User: The target, a bacterial transcriptional regulator, has this sequence: MFFAYRDFTGEPDSILEDQNMGRAHHRAIYFIGRSPGISVSELLVILNITKQSLSRVLSALMEDGFVLQETGTTDRRQRLLYLTDKGTALEHQLTSLQGKRFARAYREAGVDAVEGFQRVLRGLVDQSTRDQIDSFDDKPK
The starting minibinder is: SSDEEEEELFEKLLEVGKEFFVILKLAAKEYIEENKDELSDEEIEEIIADVTFLGYMLINEPKRILREIRRRR

Here is the predicted structure of the unmutated complex.
């Protein structure tokens, strides 16, 4: 597990370091990119961090030209967030690296290995956790 | 066809991703509880944010790939 984690995160971290950024900045860029026009309040809920922590991250991202903020059209108290072209390019670079690693590993392992992994994961947790997993979202059929 | 095989693979991966995310959250909670006296509030915040981020990627990226596969058909 450690080597997979190290290798999966290592290349995005070096790209971020070249921009004087860290994991907190990557997380913000990712969610803003996936949900253009997300409010600051919505982003706080997703990231589960303090307002002060997010404010520091957003200020840096806006200053460096990755993110822009607009006032809401329906509710002018809302602060709505968007990636700039520069921010979108960075997010695509980071996500493409991680997505390619996922896809390659999964294709090499195949469905039978993934099913085996699922059985191991379920075996590591108690019944209440397994029930929670089974009701988590739309149950696959 | 190879599209059908790839669709099946990523459907299974979405299921696994949801299950792994639940387990990641529980492991993070236990790690934080066991190390509460040694972790700063900032370190706890970072652990929670990282787990949330990884969990969302494990779900959202297979969903995005599935939409692309199905759109090609």
């Amino acid at each position: 597990m450690f080597f997979a984690y190290r290798d999966f995160t290592g290349e995005p971290d070096s790209i971020l370091e070249d921009q004087n950024m860290g994991r907190a900045h990557h997380r913000a860029i990712y969610f803003i990119g996936r949900s253009p026009g997300i409010s600051v309040s919505e982003l706080l809920v997703i990231l589960n961090i303090t307002k002060q922590s997010l404010s520091r991250v957003l200020s840096a991202l806006m200053e460096d030209g990755f993110v822009l903020q607009e006032t809401g059209t329906t509710d002018r108290r809302q602060r709505l967030l968007y990636l700039t072209d520069k921010g979108t390019a960075l997010e695509h670079q980071l996500t493409s690296l991680q997505g390619k690693r996922f896809a390659r590993a999964y294709r090499e392992a195949g469905v039978d290995a993934v099913e085996g992994f699922q059985r191991v994961l379920r075996g590591l947790v108690d019944q209440s956790t397994r029930d929670q997993i089974d009701s988590f979202d739309d149950k696959p059929k | 066809s190879s599209d059908e095989e790839e669709e099946e693979l990523f459907e299974k991966l979405l299921e696994v991703g949801k299950e792994f995310f639940v387990i990641l959250k529980l492991a993070a909670k236990e790690y934080i509880e066991e190390n509460k006296d040694e972790l700063s509030d900032e370190e706890i915040e970072e652990i929670i944010a990282d787990v949330t981020f990884l969990g969302y990627m494990l779900i959202n990226e297979p969903k995005r790939i599935l939409r692309e596969i199905r759109r090609r058909r």
Where do they meet?

Expert: Binder helix 1 follows the target from Ala103 to Phe136, while helix 2 lies against Arg23 to Arg34 and Ile46 to Ser53. All structures and binding effects here are computed, not measured. Substitutions are in the binder, their contact partners are in the target, and the parent is the best design so far.

User: The first trial is p.Glu15Met/p.Ile48Leu/p.Asp50Trp/p.Glu61Trp. What do the old residues touch?

Expert: Glu15 grazes Gln118, Ile48 touches Asn48, Asp50 pairs with Arg23 and Arg27, and Glu61 bonds to Tyr30 and Arg34. The variant scores below the parent, with no reliable placement. Removing two acids facing arginines is a plausible cause.

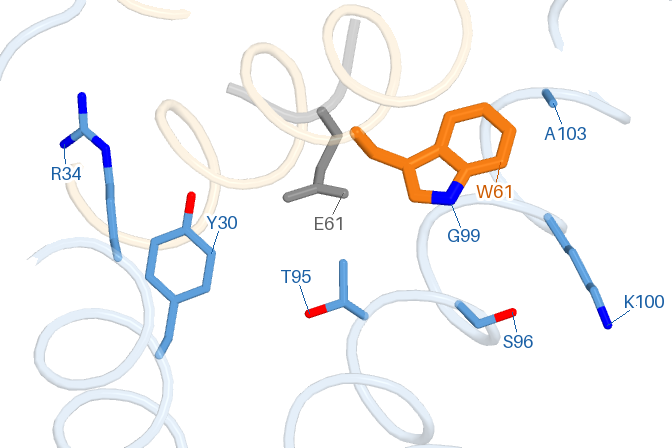
Position 61 in p.Glu61Trp near Tyr30 and Arg34, with the old side chain gray, the new orange and target residues blue. The close-ups each come from a single predicted structure, whose polar contacts are dashed; some don't hold up in repeat predictions, and the text doesn't count them.

User: What about p.Phe53Tyr/p.Leu54Arg?

Expert: Phe53 sits against His26, Arg27, Tyr30 and Phe31; Leu54 brushes Tyr5. Predicted affinity is essentially unchanged, so the parent stays. Tyr53 adds hydrogen bonds to His26 and Gln98, perhaps offset by Arg54 approaching the like-charged Arg23.

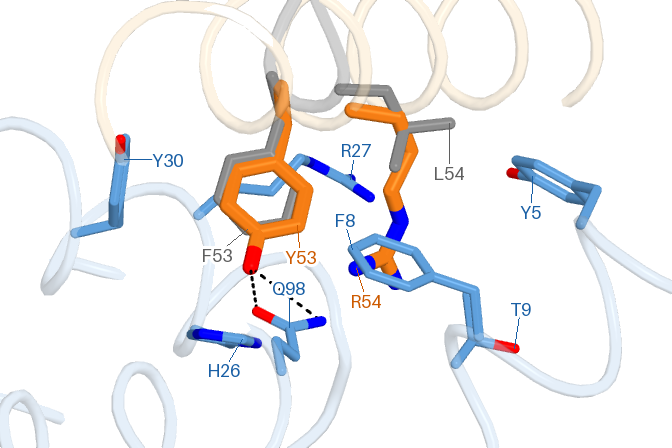
The p.Phe53Tyr/p.Leu54Arg pair near Tyr5, His26 and Gln98.

User: And p.Phe10Tyr?

Expert: Phe10 rests on Ala103 and Arg107. The variant scores level with the parent and is not kept. Tyrosine meets both residues only lightly, so its hydroxyl seems to offer little.

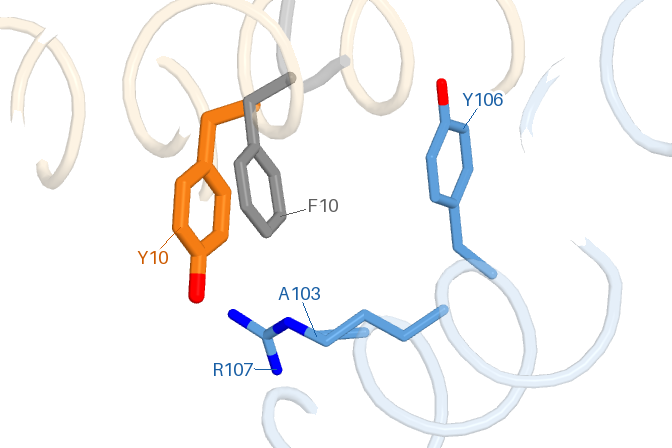
The p.Phe10Tyr site beside Ala103 and Arg107.

User: What does p.Phe10Tyr/p.Thr52Ile/p.Met57Phe/p.Ile65Val do?

Expert: Phe10 sits as before, Thr52 grazes Ile46, Met57 touches Tyr30 and Gln98, and Ile65 has no lasting partner. This set is predicted to bind better and becomes the parent. Ile52 settles against Ile46, while Phe57 extends its reach to Thr95, Gly99 and Phe102. Broader hydrophobic coverage may explain the gain, though neither substitution is isolated.

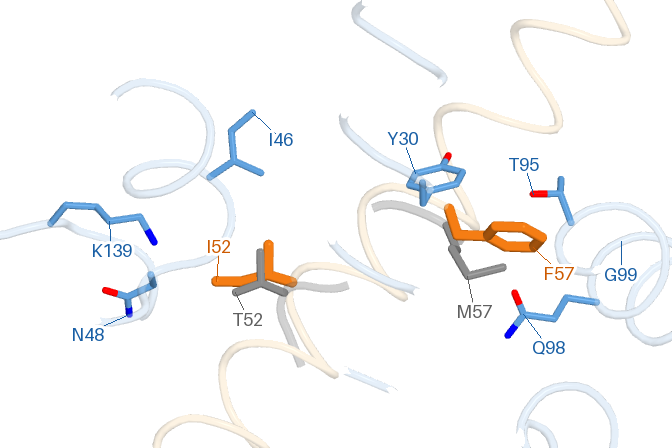
The p.Met57Phe/p.Thr52Ile pair with Tyr30, Ile46 and Gln98.

User: How does p.Leu13Ala fare?

Expert: Leu13 lies against Ala103 and Tyr106. Shortening it is expected to hurt, so it stays. Alanine reaches only Tyr106, probably leaving space unfilled in this parent.

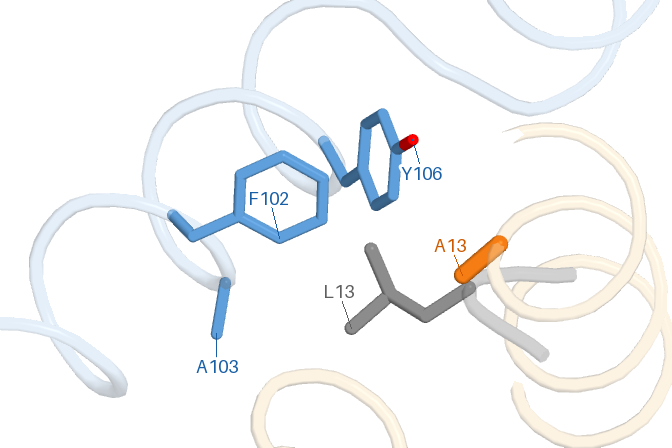
The p.Leu13Ala site with Ala103 and Tyr106.

User: What about p.Ala49Glu?

Expert: Ala49 sits against Arg27. Predicted affinity decreases sharply, and the model cannot place the binder reliably. Although glutamate complements arginine's charge, there may be room only for a small side chain.

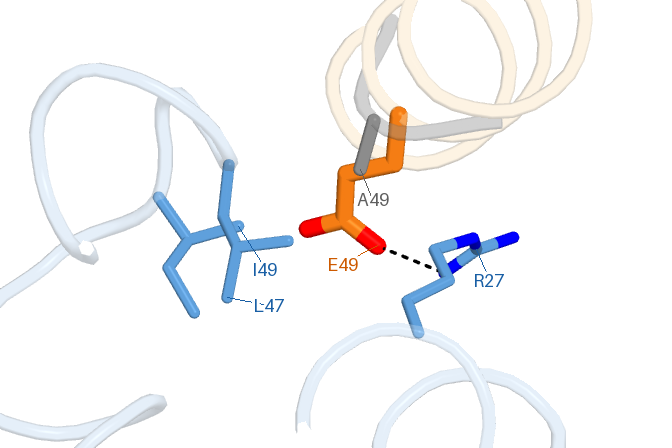
The p.Ala49Glu site near Arg27, Leu47 and Ile49.

User: And p.Ala28Tyr/p.Glu46Met/p.Ala49Lys/p.Ile52Arg?

Expert: Ala28 touches Phe2, Glu46 and Ala49 meet Arg27, and Ile52 contacts Ile46. The variant scores far below the parent, its position uncertain. It removes a salt bridge, adds positive charge near Arg27 and enlarges residue 49 again; any could contribute.

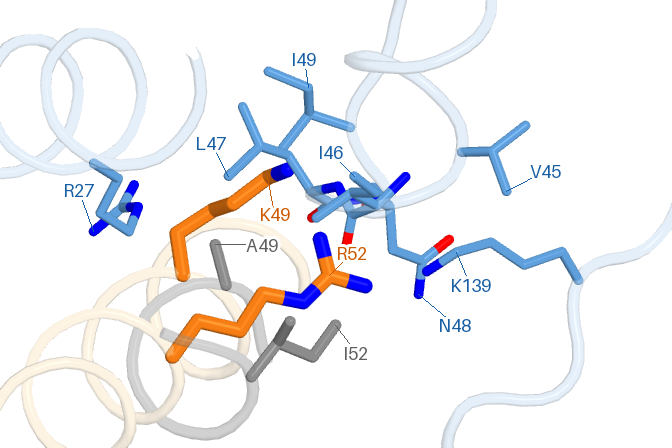
The p.Ala49Lys/p.Ile52Arg pair overlaid on the parent's pose, near Arg27 and Ile46.

User: What happens with p.Lys25Leu/p.Phe53Ile?

Expert: Lys25 skims Phe136, while Phe53 nestles among His26, Arg27, Tyr30 and Phe31. The pair is predicted to bind much worse, with no dependable pose. Since tyrosine was tolerated at 53, losing the flat ring is the likelier cause.

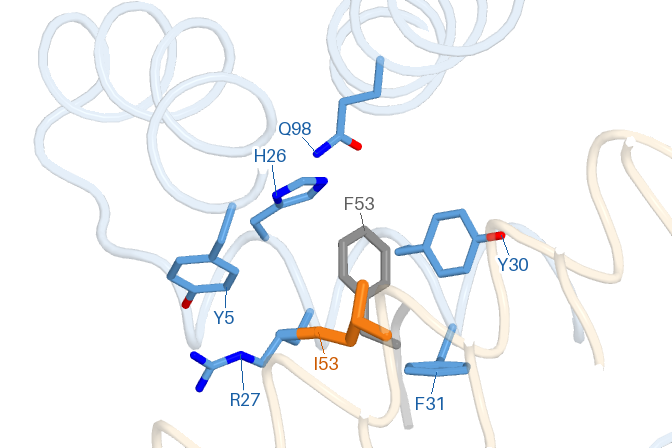
The p.Phe53Ile site among His26, Arg27, Tyr30 and Phe31.

User: How about p.Phe20Met/p.Glu46Asp?

Expert: Phe20 contacts Met1, Phe117 and Leu121; Glu46 pairs with Arg27. Predicted affinity increases, and both substitutions carry forward. Met20 trades Met1 for Tyr5, and Asp46 bridges Arg6 as well as Arg27. Either flexible hydrophobic packing or the extra charge pairing might be responsible.

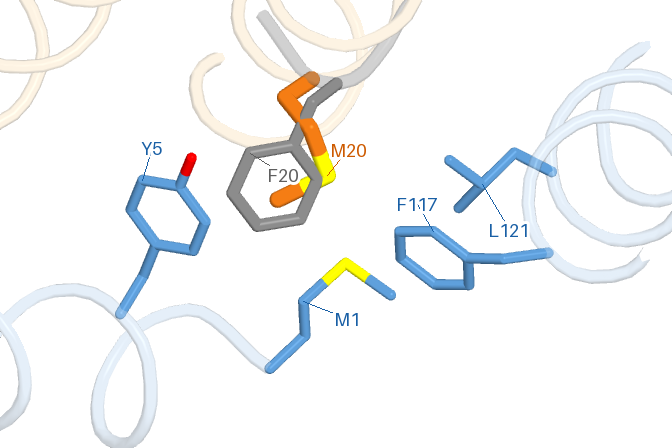
The p.Phe20Met site with Tyr5, Phe117 and Leu121.

User: What of p.Phe21Asp/p.Glu45Lys/p.Asp46Glu/p.Asp50Glu?

Expert: Phe21 brushes Phe136, Glu45 hydrogen-bonds to Thr50 and Ser53, and both aspartates pair with Arg6 and Arg27. The set is expected to hurt badly. Lys45 loses those hydrogen bonds, Asp21 finds no steady partner, and both glutamates keep Arg27 but miss Arg6. Retaining some salt bridges apparently cannot compensate.

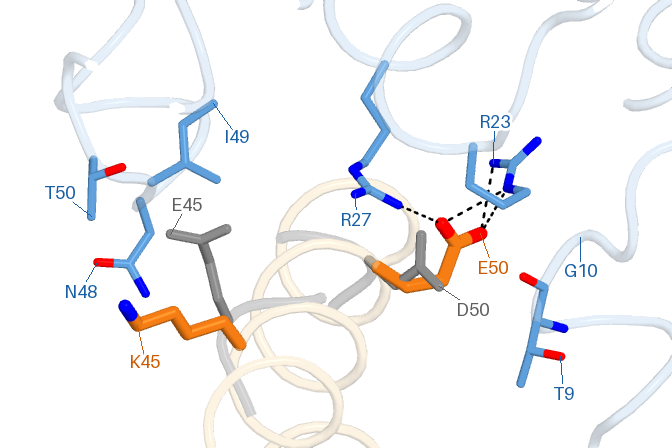
The p.Asp50Glu/p.Glu45Lys pair near Arg23, Arg27 and Thr50.

User: And p.Leu13Ala/p.Ile48Arg/p.Leu66His/p.Arg67Glu?

Expert: Leu13 touches Ala103 and Tyr106, Ile48 touches Asn48, and the other two have no regular partners. This variant scores above the parent and replaces it. Ala13 keeps Tyr106, the other new residues make no lasting contact, and binder Leu9 gains Gly110, Val111 and Val114. Helix 1 may settle differently, but p.Leu13Ala alone gave Leu9 similar contacts and scored lower, so the gain remains unexplained.

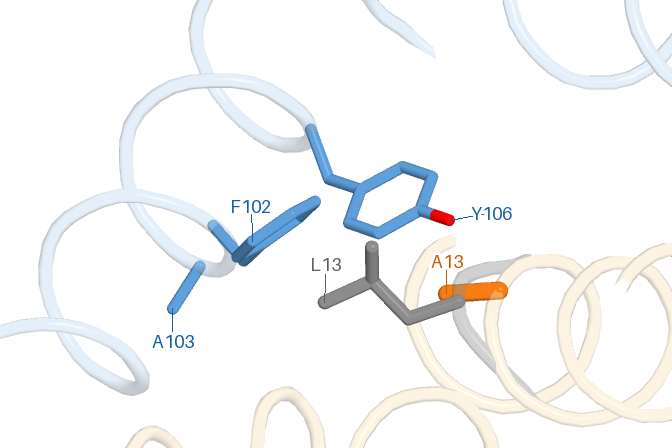
The p.Leu13Ala site beside Phe102, Ala103 and Tyr106.

User: What does p.Val16Glu do?

Expert: Val16 lies against Phe117 and Gln118. Predicted affinity decreases steeply, and no trustworthy pose emerges. Burying a charge in this largely hydrophobic patch is probably costly.

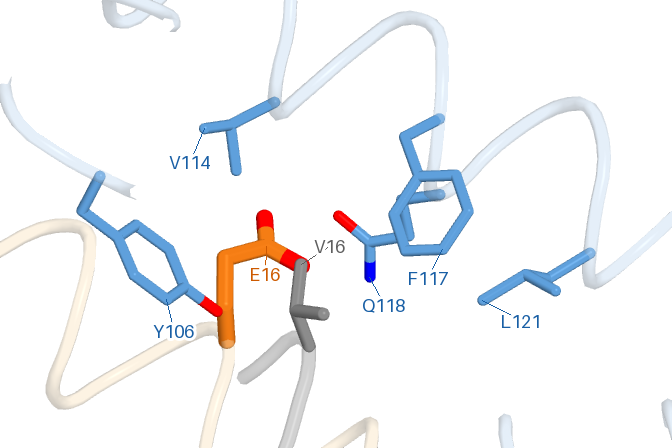
The p.Val16Glu site near Phe117, Gln118 and Leu121.

User: How about p.Arg64Asn?

Expert: Arg64 rests against Arg34 despite their matching charges. The variant is predicted to bind far worse. Asn64 has no stable partner; the lost packing may outweigh any relief from repulsion, though the contacts hardly explain so large a drop.

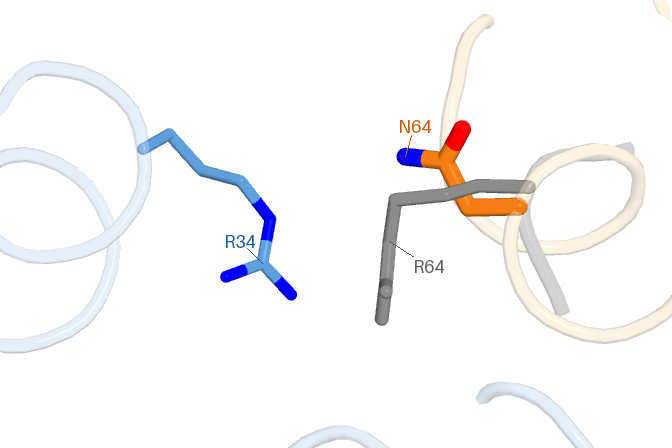
The p.Arg64Asn site opposite Arg34.

User: And p.Glu42Ala/p.Asp46Phe?

Expert: Glu42 pairs with Arg56, and Asp46 with Arg27. The result scores well below the parent. Ala42 loses contact and Phe46 leans on Arg23, seemingly a poor exchange for two salt bridges.

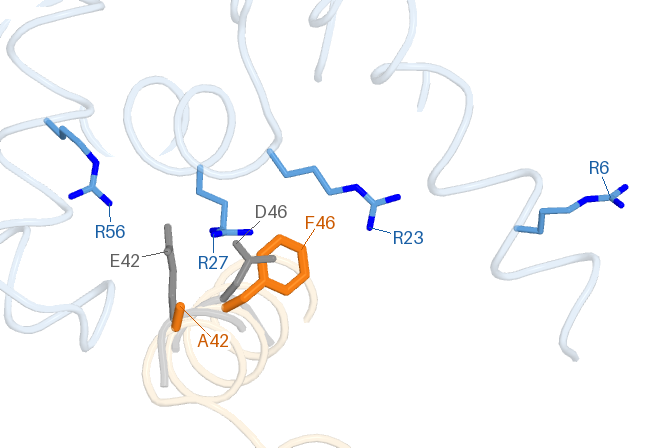
The p.Asp46Phe/p.Glu42Ala pair with Arg23, Arg27 and Arg56.

User: What about p.Tyr10Met/p.Glu19Leu/p.Leu24Ala/p.Ile47Gln?

Expert: Tyr10 hydrogen-bonds to the Ala103 backbone, Glu19 bonds to Gln118 and Arg122, and Leu24 and Ile47 touch Phe2. Together the substitutions are expected to hurt. Leu19 keeps its packing and adds Leu121 but loses the polar bonds, while the other three disengage. The cost may be shared.

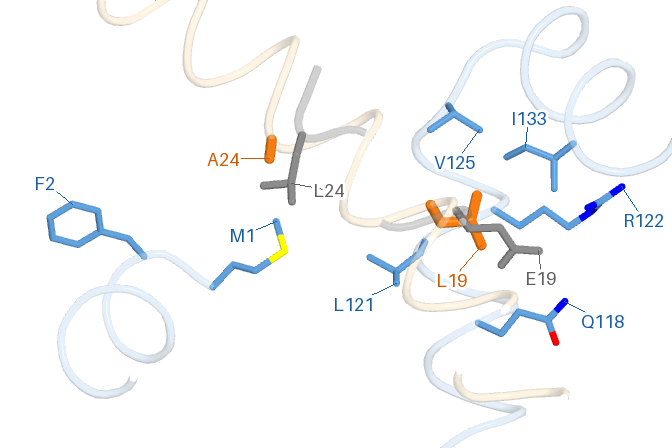
The p.Glu19Leu/p.Leu24Ala pair near Phe2, Gln118 and Arg122.

User: How does p.Glu6Asp fare?

Expert: Glu6 only grazes Arg107 in this parent. The substitution is expected to help and is kept. Asp6 forms a salt bridge with Arg107, suggesting that the shorter acid positions its charge better, although contacts also shift farther along helix 1.

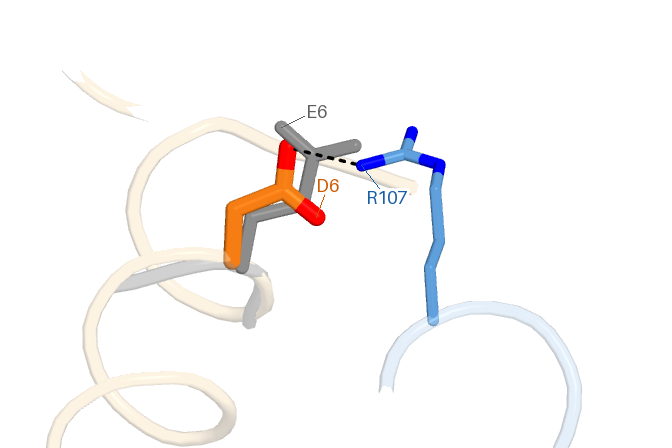
The p.Glu6Asp site facing Arg107.

User: And p.Glu61Asn?

Expert: Glu61 hydrogen-bonds to Tyr30, touches Thr95 and pairs with Arg34. Predicted affinity decreases greatly, leaving the binder's placement unresolved. Shorter, neutral asparagine probably cannot hold both Tyr30 and Arg34, which fits the earlier loss involving tryptophan here.

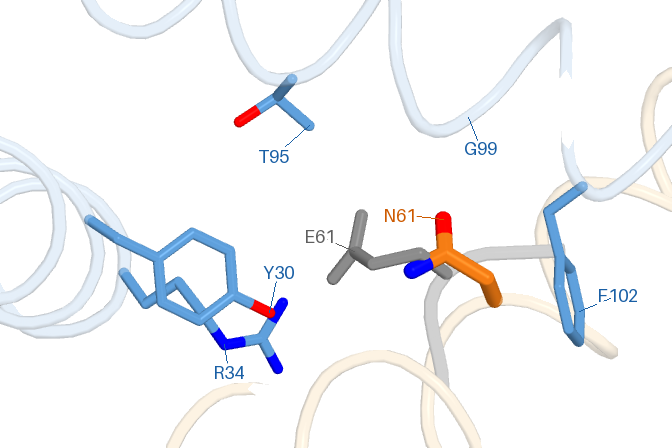
The p.Glu61Asn site with Tyr30, Arg34 and Thr95.

User: What happens with p.Asp6Glu/p.Val16Ser/p.Glu45Tyr/p.Asp46Glu?

Expert: Asp6 pairs with Arg107, Val16 contacts Tyr106, Phe117 and Gln118, Glu45 bonds to Thr50 and Ser53, and Asp46 pairs with Arg27. The variant scores far below the parent and has no convincing pose. Earlier parents carried both glutamates, so polar Ser16 and the missing acid at 45 are stronger suspects.

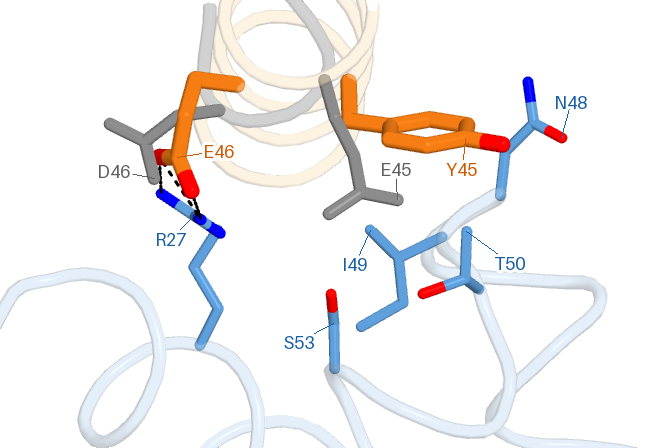
The p.Glu45Tyr/p.Asp46Glu pair near Arg27, Thr50 and Ser53.

User: What about p.Asp46Glu/p.Ile52Ala/p.Tyr56Ala/p.Phe57Ala?

Expert: Asp46 pairs with Arg27, Ile52 touches Ile46 and Leu47, Tyr56 meets Phe31 and the target's tail, and Phe57 covers Gln98, Gly99 and Phe102. This set is predicted to bind much worse. Glu46 keeps the salt bridge and Ala56 still reaches Phe31, but the alanines otherwise make only glancing contacts, so lost packing probably dominates.

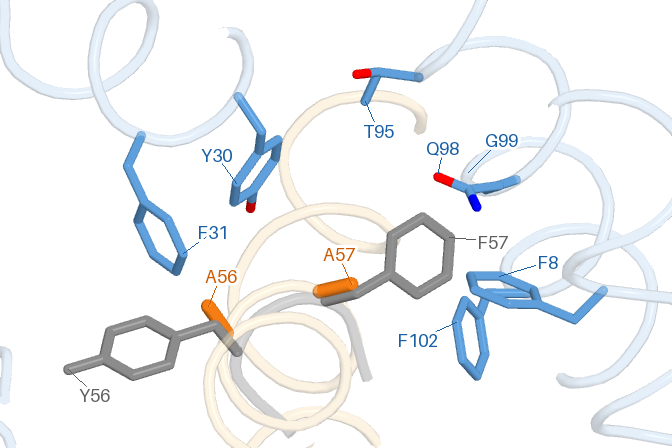
The p.Tyr56Ala/p.Phe57Ala pair near Phe31, Gln98 and Phe102.

User: Which design comes out best?

Expert: The parent established by p.Glu6Asp scores far above the starting design and has a confidently predicted interface.
Its sequence is: SSDEEDEELYEKALEVGKEMFVILKLAAKEYIEENKDELSDEEIEDIRADVIFLGYFLINEPKRVHEEIRRRR

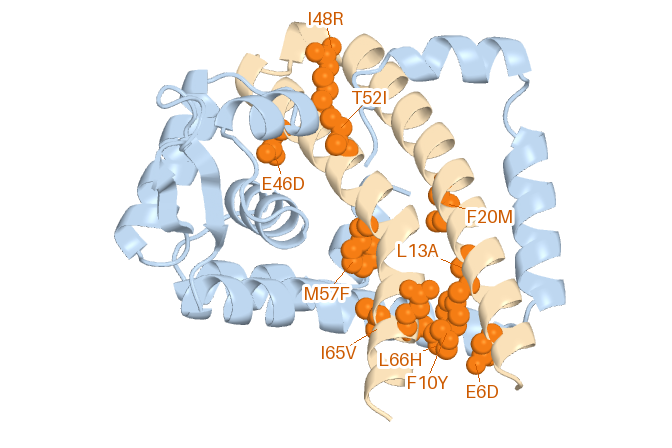
The final complex, with the target pale blue, the binder pale orange and side chains that differ from the start as orange spheres.

User: What does this target want from a binder?

Expert: The predictions favor acids facing its arginines: binder Asp6 at Arg107, Glu61 at Arg34 and Tyr30, and, judging from combined substitutions, Glu42 at Arg56 and Asp46 and Asp50 at Arg27. Glu45 appears to hold Thr50 and Ser53 through hydrogen bonds.

Around these, they favor hydrophobic Val16 against Phe117, small Ala49 against Arg27, an aromatic ring at 53, and substantial side chains across Ile52, Tyr56 and Phe57, again with the grouped evidence less certain. Arg64 is preferred to asparagine despite its charge.

They argue against polar residues at 16, long charged ones at 49, removing the paired acids and trimming helix 2's contact face to alanine. Position 13 depends on context: alanine scores lower alone, yet belongs to the best predicted design.